Acyl carrier protein is a small, acidic helical protein, and the surface in question here sets a binder two problems at once. Its centre is greasy, a shallow groove between helices lined with leucine, isoleucine, valine and phenylalanine, and it offers room for nonpolar side chains. Its rim carries acids and exposed backbone, which call for polar partners. The binder is a nanobody, which reaches the site with its three variable loops, CDR1 to CDR3.

Target, bacterial acyl carrier protein: MTNLTRDDVLQTVRRLIVEVVGDDLDMTGPIELATSFGRDLELESIEFVALAEKLQQHYGDAVDFTAWLADKDLDEIIALTVGDLVEYIAACRS
Starting nanobody: QVQLVESGGGVVQAGGSLRLSCAASGSLSNSLELAWYRQAPGNVRRLVAAIDSFSGSINYEDSVRGRFTISRDNAENTVSLQMNSLKPEDTAIYYCNVVYIDKGAPRFTESWGQGTQVTVSS

This is the structural model for those sequences.
């Protein structure tokens, strides 16, 4: 898997985060691989669920986000970063 | 699925207090959100209070802020709503709600209780 593929996934993830949060995104910096959904983006659970559903729709049968999340404890889910998501998607596509 | 049972409803005079309790059939420690909703006659079900485990925030409807307190007890698998300074407008059926990932399905899942009646008389 190449850096180009991860970059493409990152751009898609960024776009979908903006769609979910909208113009009221309270961020002081760009969305990067180290950005956490809970700590940095401060997503509510309903926004996180909406993001997961949009990503599932975008990638279709190539991914299974609810199965991936179901293997995790809540503390692990709260600590997820954009990078964790990008790596999961990239691994599914390889 | 997690099953939810509310209790603690009843009839109380305006200015009084009630404590609602919601018992879950399974662990609440992995829930994404725990909430109380209410539905007055002829109205839609509306959020009263929520604990969001993902963000760590606790949110209240404006009309109940300062009077109602939502809390959870992971050891007892319960979520509670302490209601003080009750008003006739608080009269409604109160529902417990949980959002979680059902690991057996797997899918994002929402469970509801059957509700408990709260009636506040003037």
């Amino acid at each position: 898997m190449t850096n180009l593929t991860r970059d493409d996934v990152l751009q898609t993830v960024r776009r979908l985060i903006v769609e979910v949060v909208g113009d009221d995104l309270d961020m002081t910096g760009p969305i990067e691989l180290a950005t956490s959904f809970g700590r940095d983006l401060e997503l509510e659970s309903i926004e996180f669920v909406a993001l997961a559903e949009k990503l599932q729709q975008h990638y279709g049968d190539a991914v299974d986000f609810t199965a991936w999340l179901a293997d995790k404890d809540l503390d692990e889910i709260i600590a997820l970063t954009v990078g964790d998501l990008v790596e999961y998607i990239a691994a599914c596509r390889s | 699925q997690v099953q939810l049972v509310e209790s603690g409803g009843g009839v109380v005079q305006a200015g009084g207090s009630l404590r609602l309790s919601c018992a879950a059939s399974g662990s609440l420690s992995n829930s994404l959100e725990l909430a109380w909703y209410r539905q007055a006659p002829g109205n839609v079900r509306r959020l009263v209070a929520a604990i969001d485990s993902f963000s760590g925030s606790i949110n209240y409807e404006d009309s109940v802020r300062g009077r109602f307190t939502i809390s959870r007890d992971n050891a007892e698998n319960t979520v509670s709503l302490q209601m003080n300074s009750l008003k006739p407008e608080d009269t409604a059926i109160y529902y417990c709600n949980v959002v979680y990932i059902d690991k057996g399905a797997p899918r994002f899942t929402e469970s509801w209780g059957q509700g408990t009646q709260v009636t506040v008389s003037s």

Residues are numbered sequentially along each chain, not by an antibody scheme. None of what follows has been tested at the bench: structures and outcomes alike are model predictions.

In the starting model, the binder's F54 (CDR2) sits among the target's F37, L43, F48, I77 and I78, while F108 (CDR3) covers V49, A52, T66 and L69. At the rim, D52 hydrogen-bonds to the target's S45, despite lying close to the like-charged E44.

### Step 1: L32->H and F108->K

L32, in CDR1, lightly touches the target's S45, V49 and L74. F108, in CDR3, packs against V49, A52, T66 and L69. Basically, this pair of replacements is predicted to push binding sharply downward, so the parent sequence stays as it was. Neither new side chain can be placed with confidence. A likely reason is that a charged lysine suits F108's nonpolar surroundings badly, though the pair doesn't show which replacement costs more.

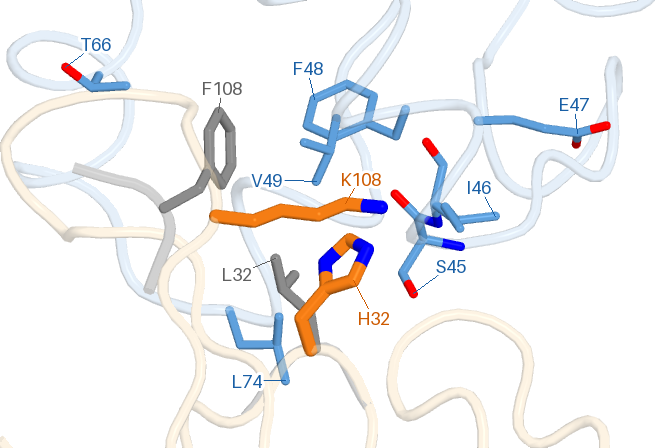
L32->H and F108->K laid onto the earlier pose, with old side chains gray, new ones orange and target residues including S45, V49, T66 and L74 blue. Each close-up shows one of several predicted models, with close polar atoms joined by dashes; some don't hold up in repeat predictions, and the text doesn't count them.

### Step 2: N30->I and V99->F

N30 (CDR1) only grazes the target's L74, and V99 (CDR3) has no steady contact. In the event of N30->I plus V99->F, affinity for the target will probably increase, and the double variant becomes the parent sequence. I30 now lies lightly against K72 and I77, while F99 packs on V49. Both changes add nonpolar surface facing a largely nonpolar site, which probably helps, but their shares can't be separated.

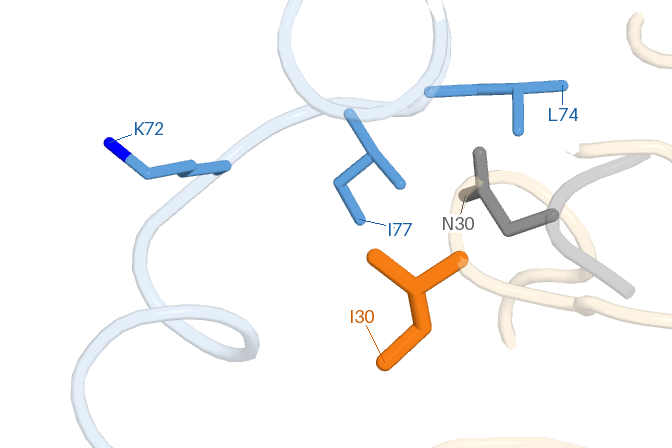
N30->I beside the target's K72, L74 and I77.

### Step 3: I30->P and K103->F

I30 has just arrived, with its light contacts to K72 and I77. K103 (CDR3) packs on the target's A70. The variant with both replacements is predicted to show much weaker binding than the running best, and it is dropped. The model finds no reliable position for either new residue. Proline restricts the backbone, which may disturb CDR1, but the phenylalanine could equally be at fault.

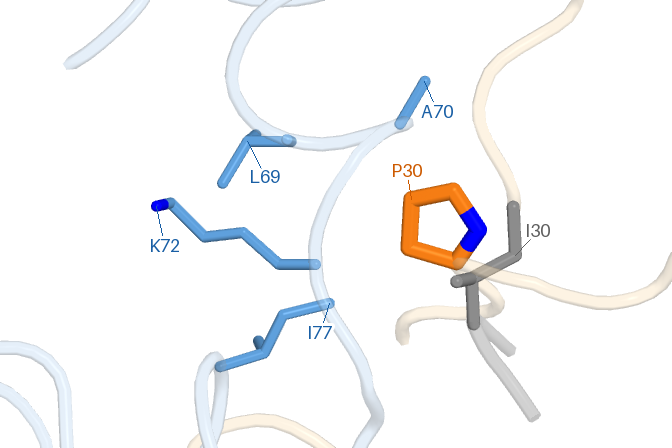
I30->P near the target's L69, A70, K72 and I77.

### Step 4: F54->R and P106->L

F54 fills the pocket formed by the target's F37, G38, L43, S45, F48 and I77. P106 (CDR3) packs on T66 and A67, and its backbone hydrogen-bonds to T66. Basically, the two replacements together are predicted to push binding far downward, and the parent sequence is kept. Again, neither new side chain settles into a trustworthy pose. Placing arginine's charge in a largely nonpolar pocket is a plausible cause.

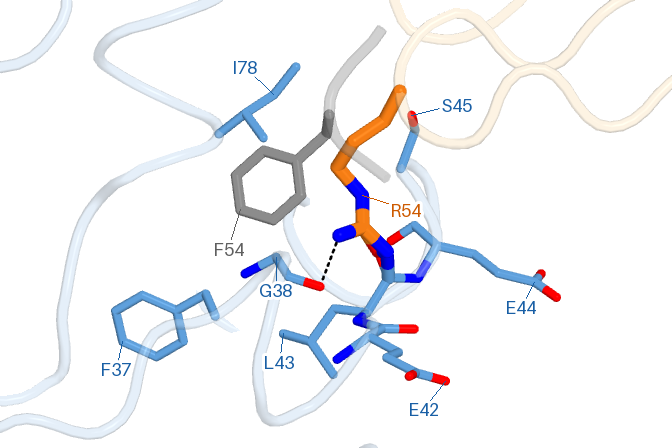
F54->R near the target's F37, L43, E44, S45 and I78.

### Step 5: F54->L and F108->L

The same F54 is replaced again, now along with F108, which lies on V49, T66 and L69. In the event of this double replacement, affinity will probably decrease, and the parent sequence is unchanged. L54 still reaches F37, G38, L43 and F48 but loses S45 and I77; L108 shifts to I46 and V49. Elsewhere, the binder's R72 and N74 gain packing on L74, and P106 on A52, while S53, F99 and I101 each lose a contact. Leucine is nonpolar but smaller than phenylalanine, so two of them probably fill the groove less well.

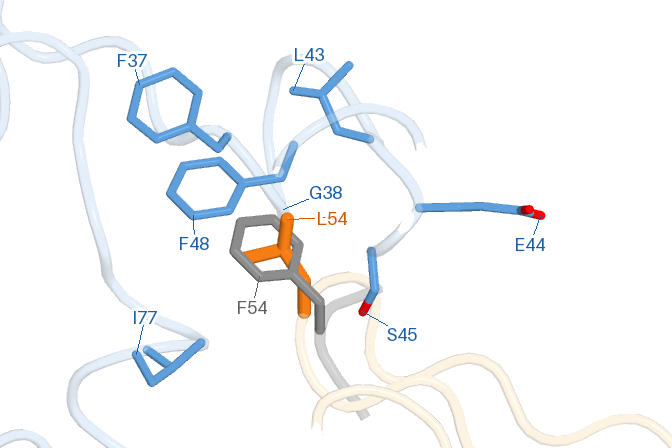
F54->L among the target's F37, L43, S45, F48 and I77.

### Step 6: F54->L and P106->R

F54->L returns, this time with a replacement at P106, whose contacts are the backbone hydrogen bond to T66 and packing on T66 and A67. This variant will presumably show binding on par with the running best, which stays in place. L54 touches G38, L43, F48, I77 and I78. R106 keeps the backbone hydrogen bond and the A67 contact, and adds a salt bridge to the target's D71. That opposite-charge pairing may offset losses elsewhere, but the pair leaves this open.

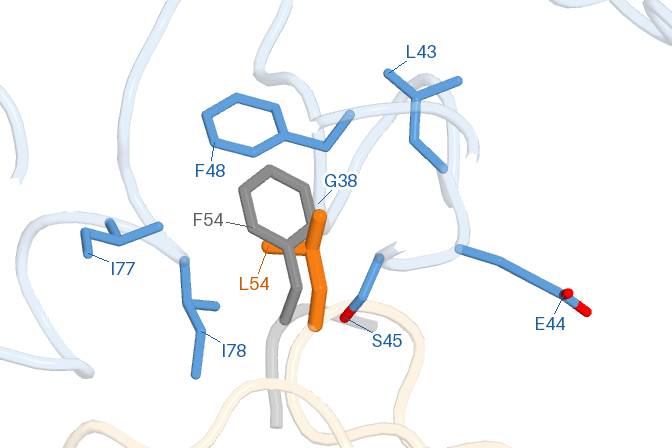
F54->L among the target's G38, L43, F48, I77 and I78.

### Step 7: S57->R and P106->L

S57 (CDR2) hydrogen-bonds to the target's E44. P106 makes the T66 and A67 contacts already described. Basically, this combination is predicted to push binding downward, and the parent sequence carries on. Yet R57 forms a salt bridge with E44, and L106 keeps both its backbone hydrogen bond to T66 and its packing on A67, losing only the packing on T66. These contacts don't account for the result.

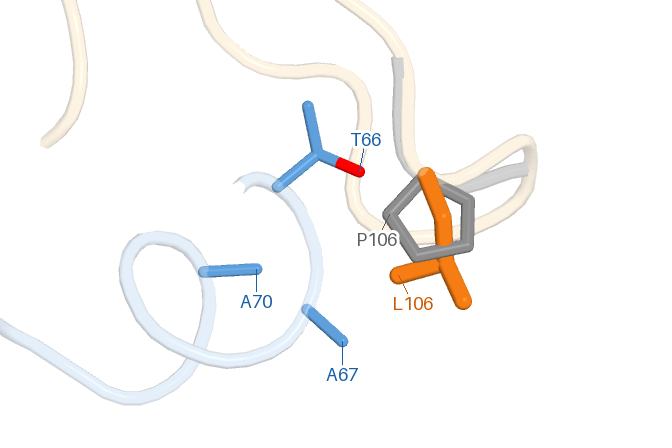
P106->L beside the target's T66, A67 and A70.

### Step 8: S57->K and K103->L

S57 again starts from its hydrogen bond to E44, and K103 from its packing on A70. In the event of these two replacements, affinity will probably decrease, so neither is carried forward. L103 still packs on A70, but K57 merely skims the target's E42 and E44. Losing the serine's hydrogen bond without a firm replacement may explain part of the drop.

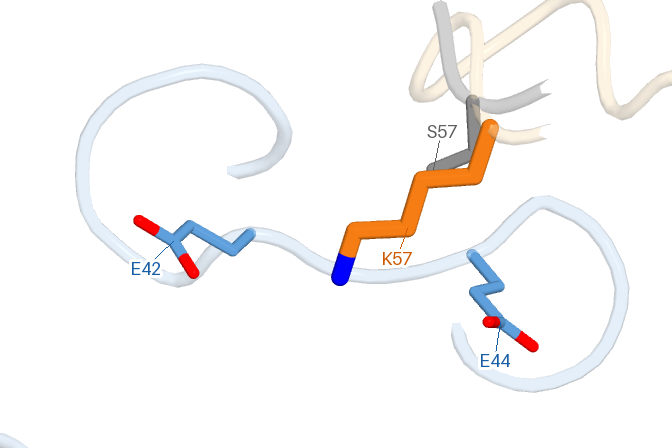
S57->K near the target's E42 and E44.

### Step 9: D52->E and S57->N

D52 (CDR2) packs on the target's E44 and S45 and hydrogen-bonds to both the side chain and the backbone of S45. S57 hydrogen-bonds to E44. The double variant is predicted to show weaker binding than the running best, and the parent sequence stands. E52 and N57 nevertheless reproduce the old contacts; the only loss is S53's packing on L74. The contacts offer no convincing explanation beyond that.

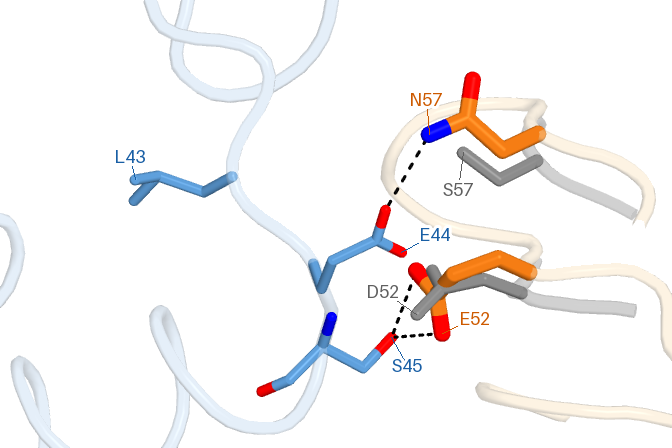
D52->E and S57->N near the target's L43, E44 and S45.

### Step 10: S29->I and K103->Y

S29 (CDR1) shares a backbone-to-backbone hydrogen bond with the target's L74, and K103 packs on A70. Basically, the two replacements are predicted to push binding downward, and both are set aside. I29 has no steady contact and Y103 only brushes A70, although the neighbouring I30 now packs on I77. The lost backbone hydrogen bond is a reasonable suspect, without being isolated.

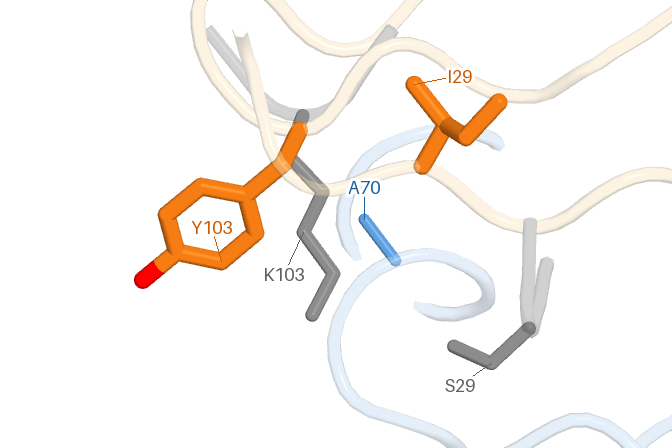
S29->I and K103->Y, with the target's A70.

### Step 11: S53->E

S53 (CDR2) packs on the target's L74. In the event of S53->E, affinity will probably increase, and this single replacement joins the parent sequence. The binder's E53 still packs on L74, and I30 gains packing on A70, while L32 loses a backbone hydrogen bond to S45. The longer side chain may cover L74 better, but these contacts explain the gain only in part.

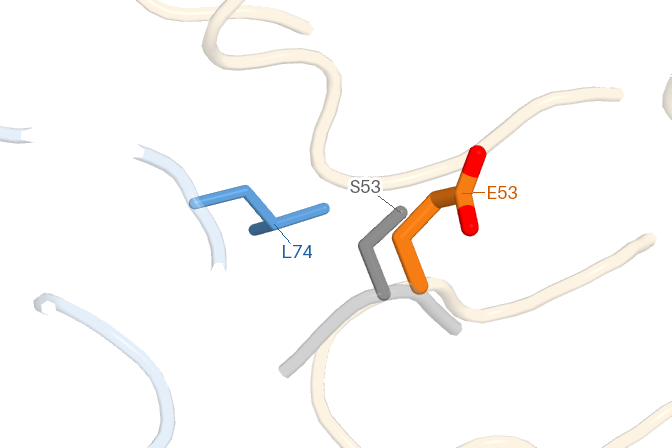
S53->E against the target's L74.

### Step 12: R107->L

R107 (CDR3) lightly touches the target's T66. The R107->L variant is predicted to show far weaker binding than the running best, which therefore remains. L107 actually makes more contacts, packing on the target's A52, E53, F65 and T66, and K103 packs on A70. Meanwhile, P106 loses its packing on T66 and A67, and I30 loses A70. Probably the new nonpolar contact comes at the expense of its neighbours' better ones.

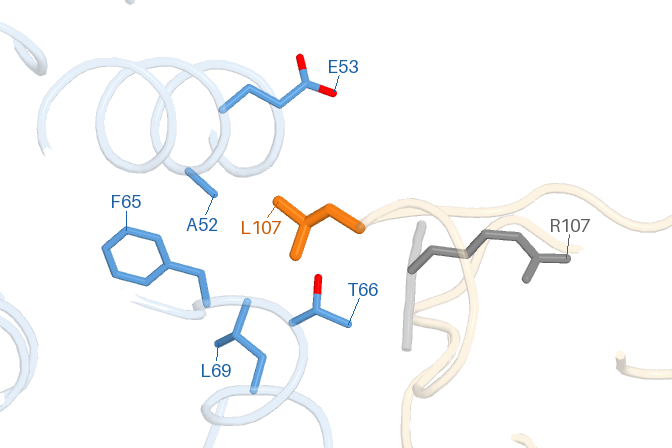
R107->L among the target's A52, E53, F65, T66 and L69.

### Step 13: L32->T

L32 lightly touches S45, V49 and L74, and here it is replaced alone. Basically, L32->T is predicted to push binding steeply downward, leaving the parent sequence untouched. The model no longer places the residue with confidence. Threonine is smaller and more polar than leucine, so the likely loss is nonpolar bulk at this spot.

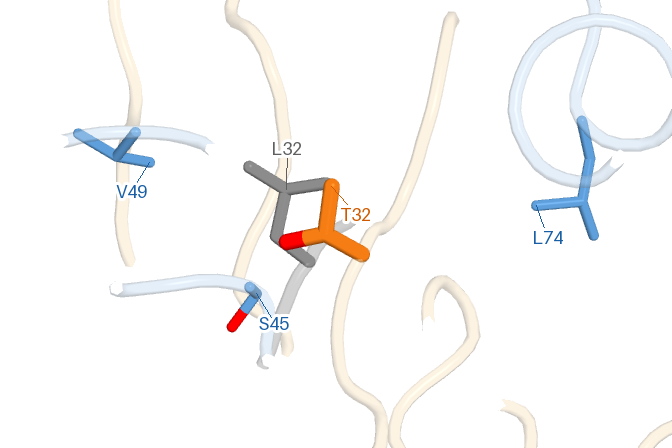
L32->T near the target's S45, V49 and L74.

### Step 14: S31->N and I101->Y

S31 (CDR1) grazes the target's L74, while I101 (CDR3) packs on L69 and A70. In the event of both replacements, affinity will probably decrease by a wide margin, and the parent sequence holds. N31 grazes L74 as before. Y101 keeps L69 and A70 and adds T66, including a hydrogen bond to its backbone. Around it, though, I30 loses A70, P106 loses A67 and F108 loses A52, even as I30, F99 and K103 pick up other contacts. The bulkier tyrosine may be crowding its neighbours.

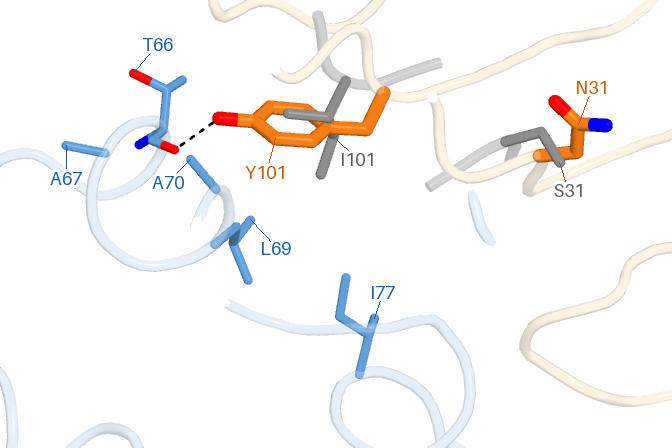
S31->N and I101->Y near the target's T66, A67, L69, A70 and I77.

### Step 15: E33->I and G56->S

E33 (CDR1) lightly touches the target's S45, and G56 (CDR2) has no steady contact. The variant with both is predicted to show stronger binding than the running best, and it becomes the parent sequence. I33 packs on S45 and I46, whereas S56 still touches nothing steadily. L32 regains its backbone hydrogen bond to S45, and K103 hydrogen-bonds to the backbone of K72. Trading a negative charge for a nonpolar side chain probably suits this acidic, greasy surface.

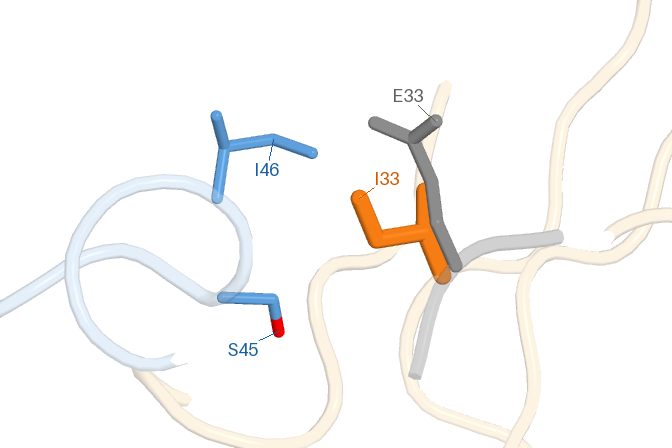
E33->I against the target's S45 and I46.

### Step 16: F54->V and P106->G

F54 sits in its full pocket, from F37 through I78, and P106 packs on T66, A67 and A70 besides its backbone hydrogen bond to T66. Basically, this pair is predicted to push binding far downward, and it is rejected. V54 packs only on S45. G106 keeps the backbone hydrogen bond but none of the packing, and K103 loses its hydrogen bond to K72. Both new side chains are smaller, which probably leaves the surface underfilled.

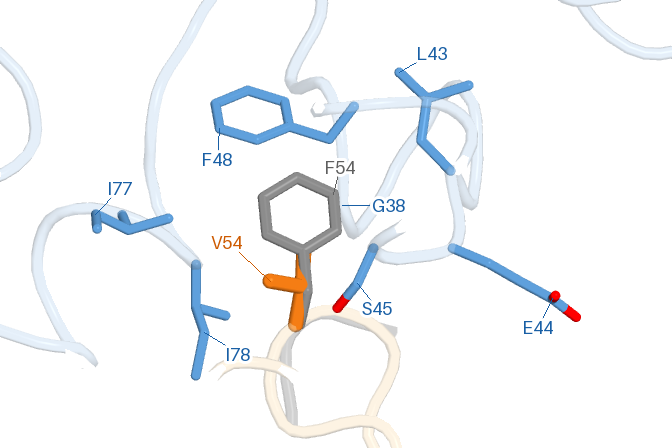
F54->V near the target's G38, L43, S45, F48, I77 and I78.

### What this target wants from a binder

The best design overall is the parent sequence from step 15, which carries N30->I, V99->F, S53->E, E33->I and G56->S. It is predicted to bind far better than the starting nanobody.

Final nanobody: QVQLVESGGGVVQAGGSLRLSCAASGSLSISLILAWYRQAPGNVRRLVAAIDEFSSSINYEDSVRGRFTISRDNAENTVSLQMNSLKPEDTAIYYCNVFYIDKGAPRFTESWGQGTQVTVSS

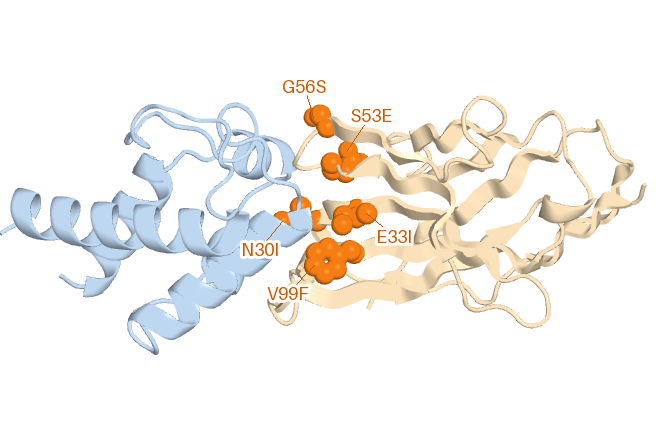
The whole final complex, with the target pale blue, the binder pale orange and the side chains that differ from the start as orange spheres.

The predictions favor a broad nonpolar face with a few well-placed polar contacts. In CDR2, position 54 does best with phenylalanine: arginine and valine sit in heavily losing pairs, while leucine gives mixed results. In CDR3, F108 and I101 cover the target's V49, L69 and A70, and F99 adds I46 and V49. In CDR1, position 32 needs leucine's nonpolar bulk, since threonine alone is predicted to cost a great deal, and isoleucines at 30 and 33 extend the greasy contact.

At the rim, D52, S57 and K103 look best left alone, although every replacement there was paired with another. P106 seems to matter for its packing as well as its backbone hydrogen bond, and arginine is the one replacement there that came out level, alongside F54->L.

What to avoid is charge in the greasy pockets, probably proline at position 30, and new bulk that displaces good neighbours, as R107->L appears to do. Negative charge is not barred everywhere: glutamate is favored at 53, yet replacing it at 33 accompanies a predicted gain. Nor does a richer set of contacts ensure a better prediction; what seems to count is whether the loops keep their fit as a whole.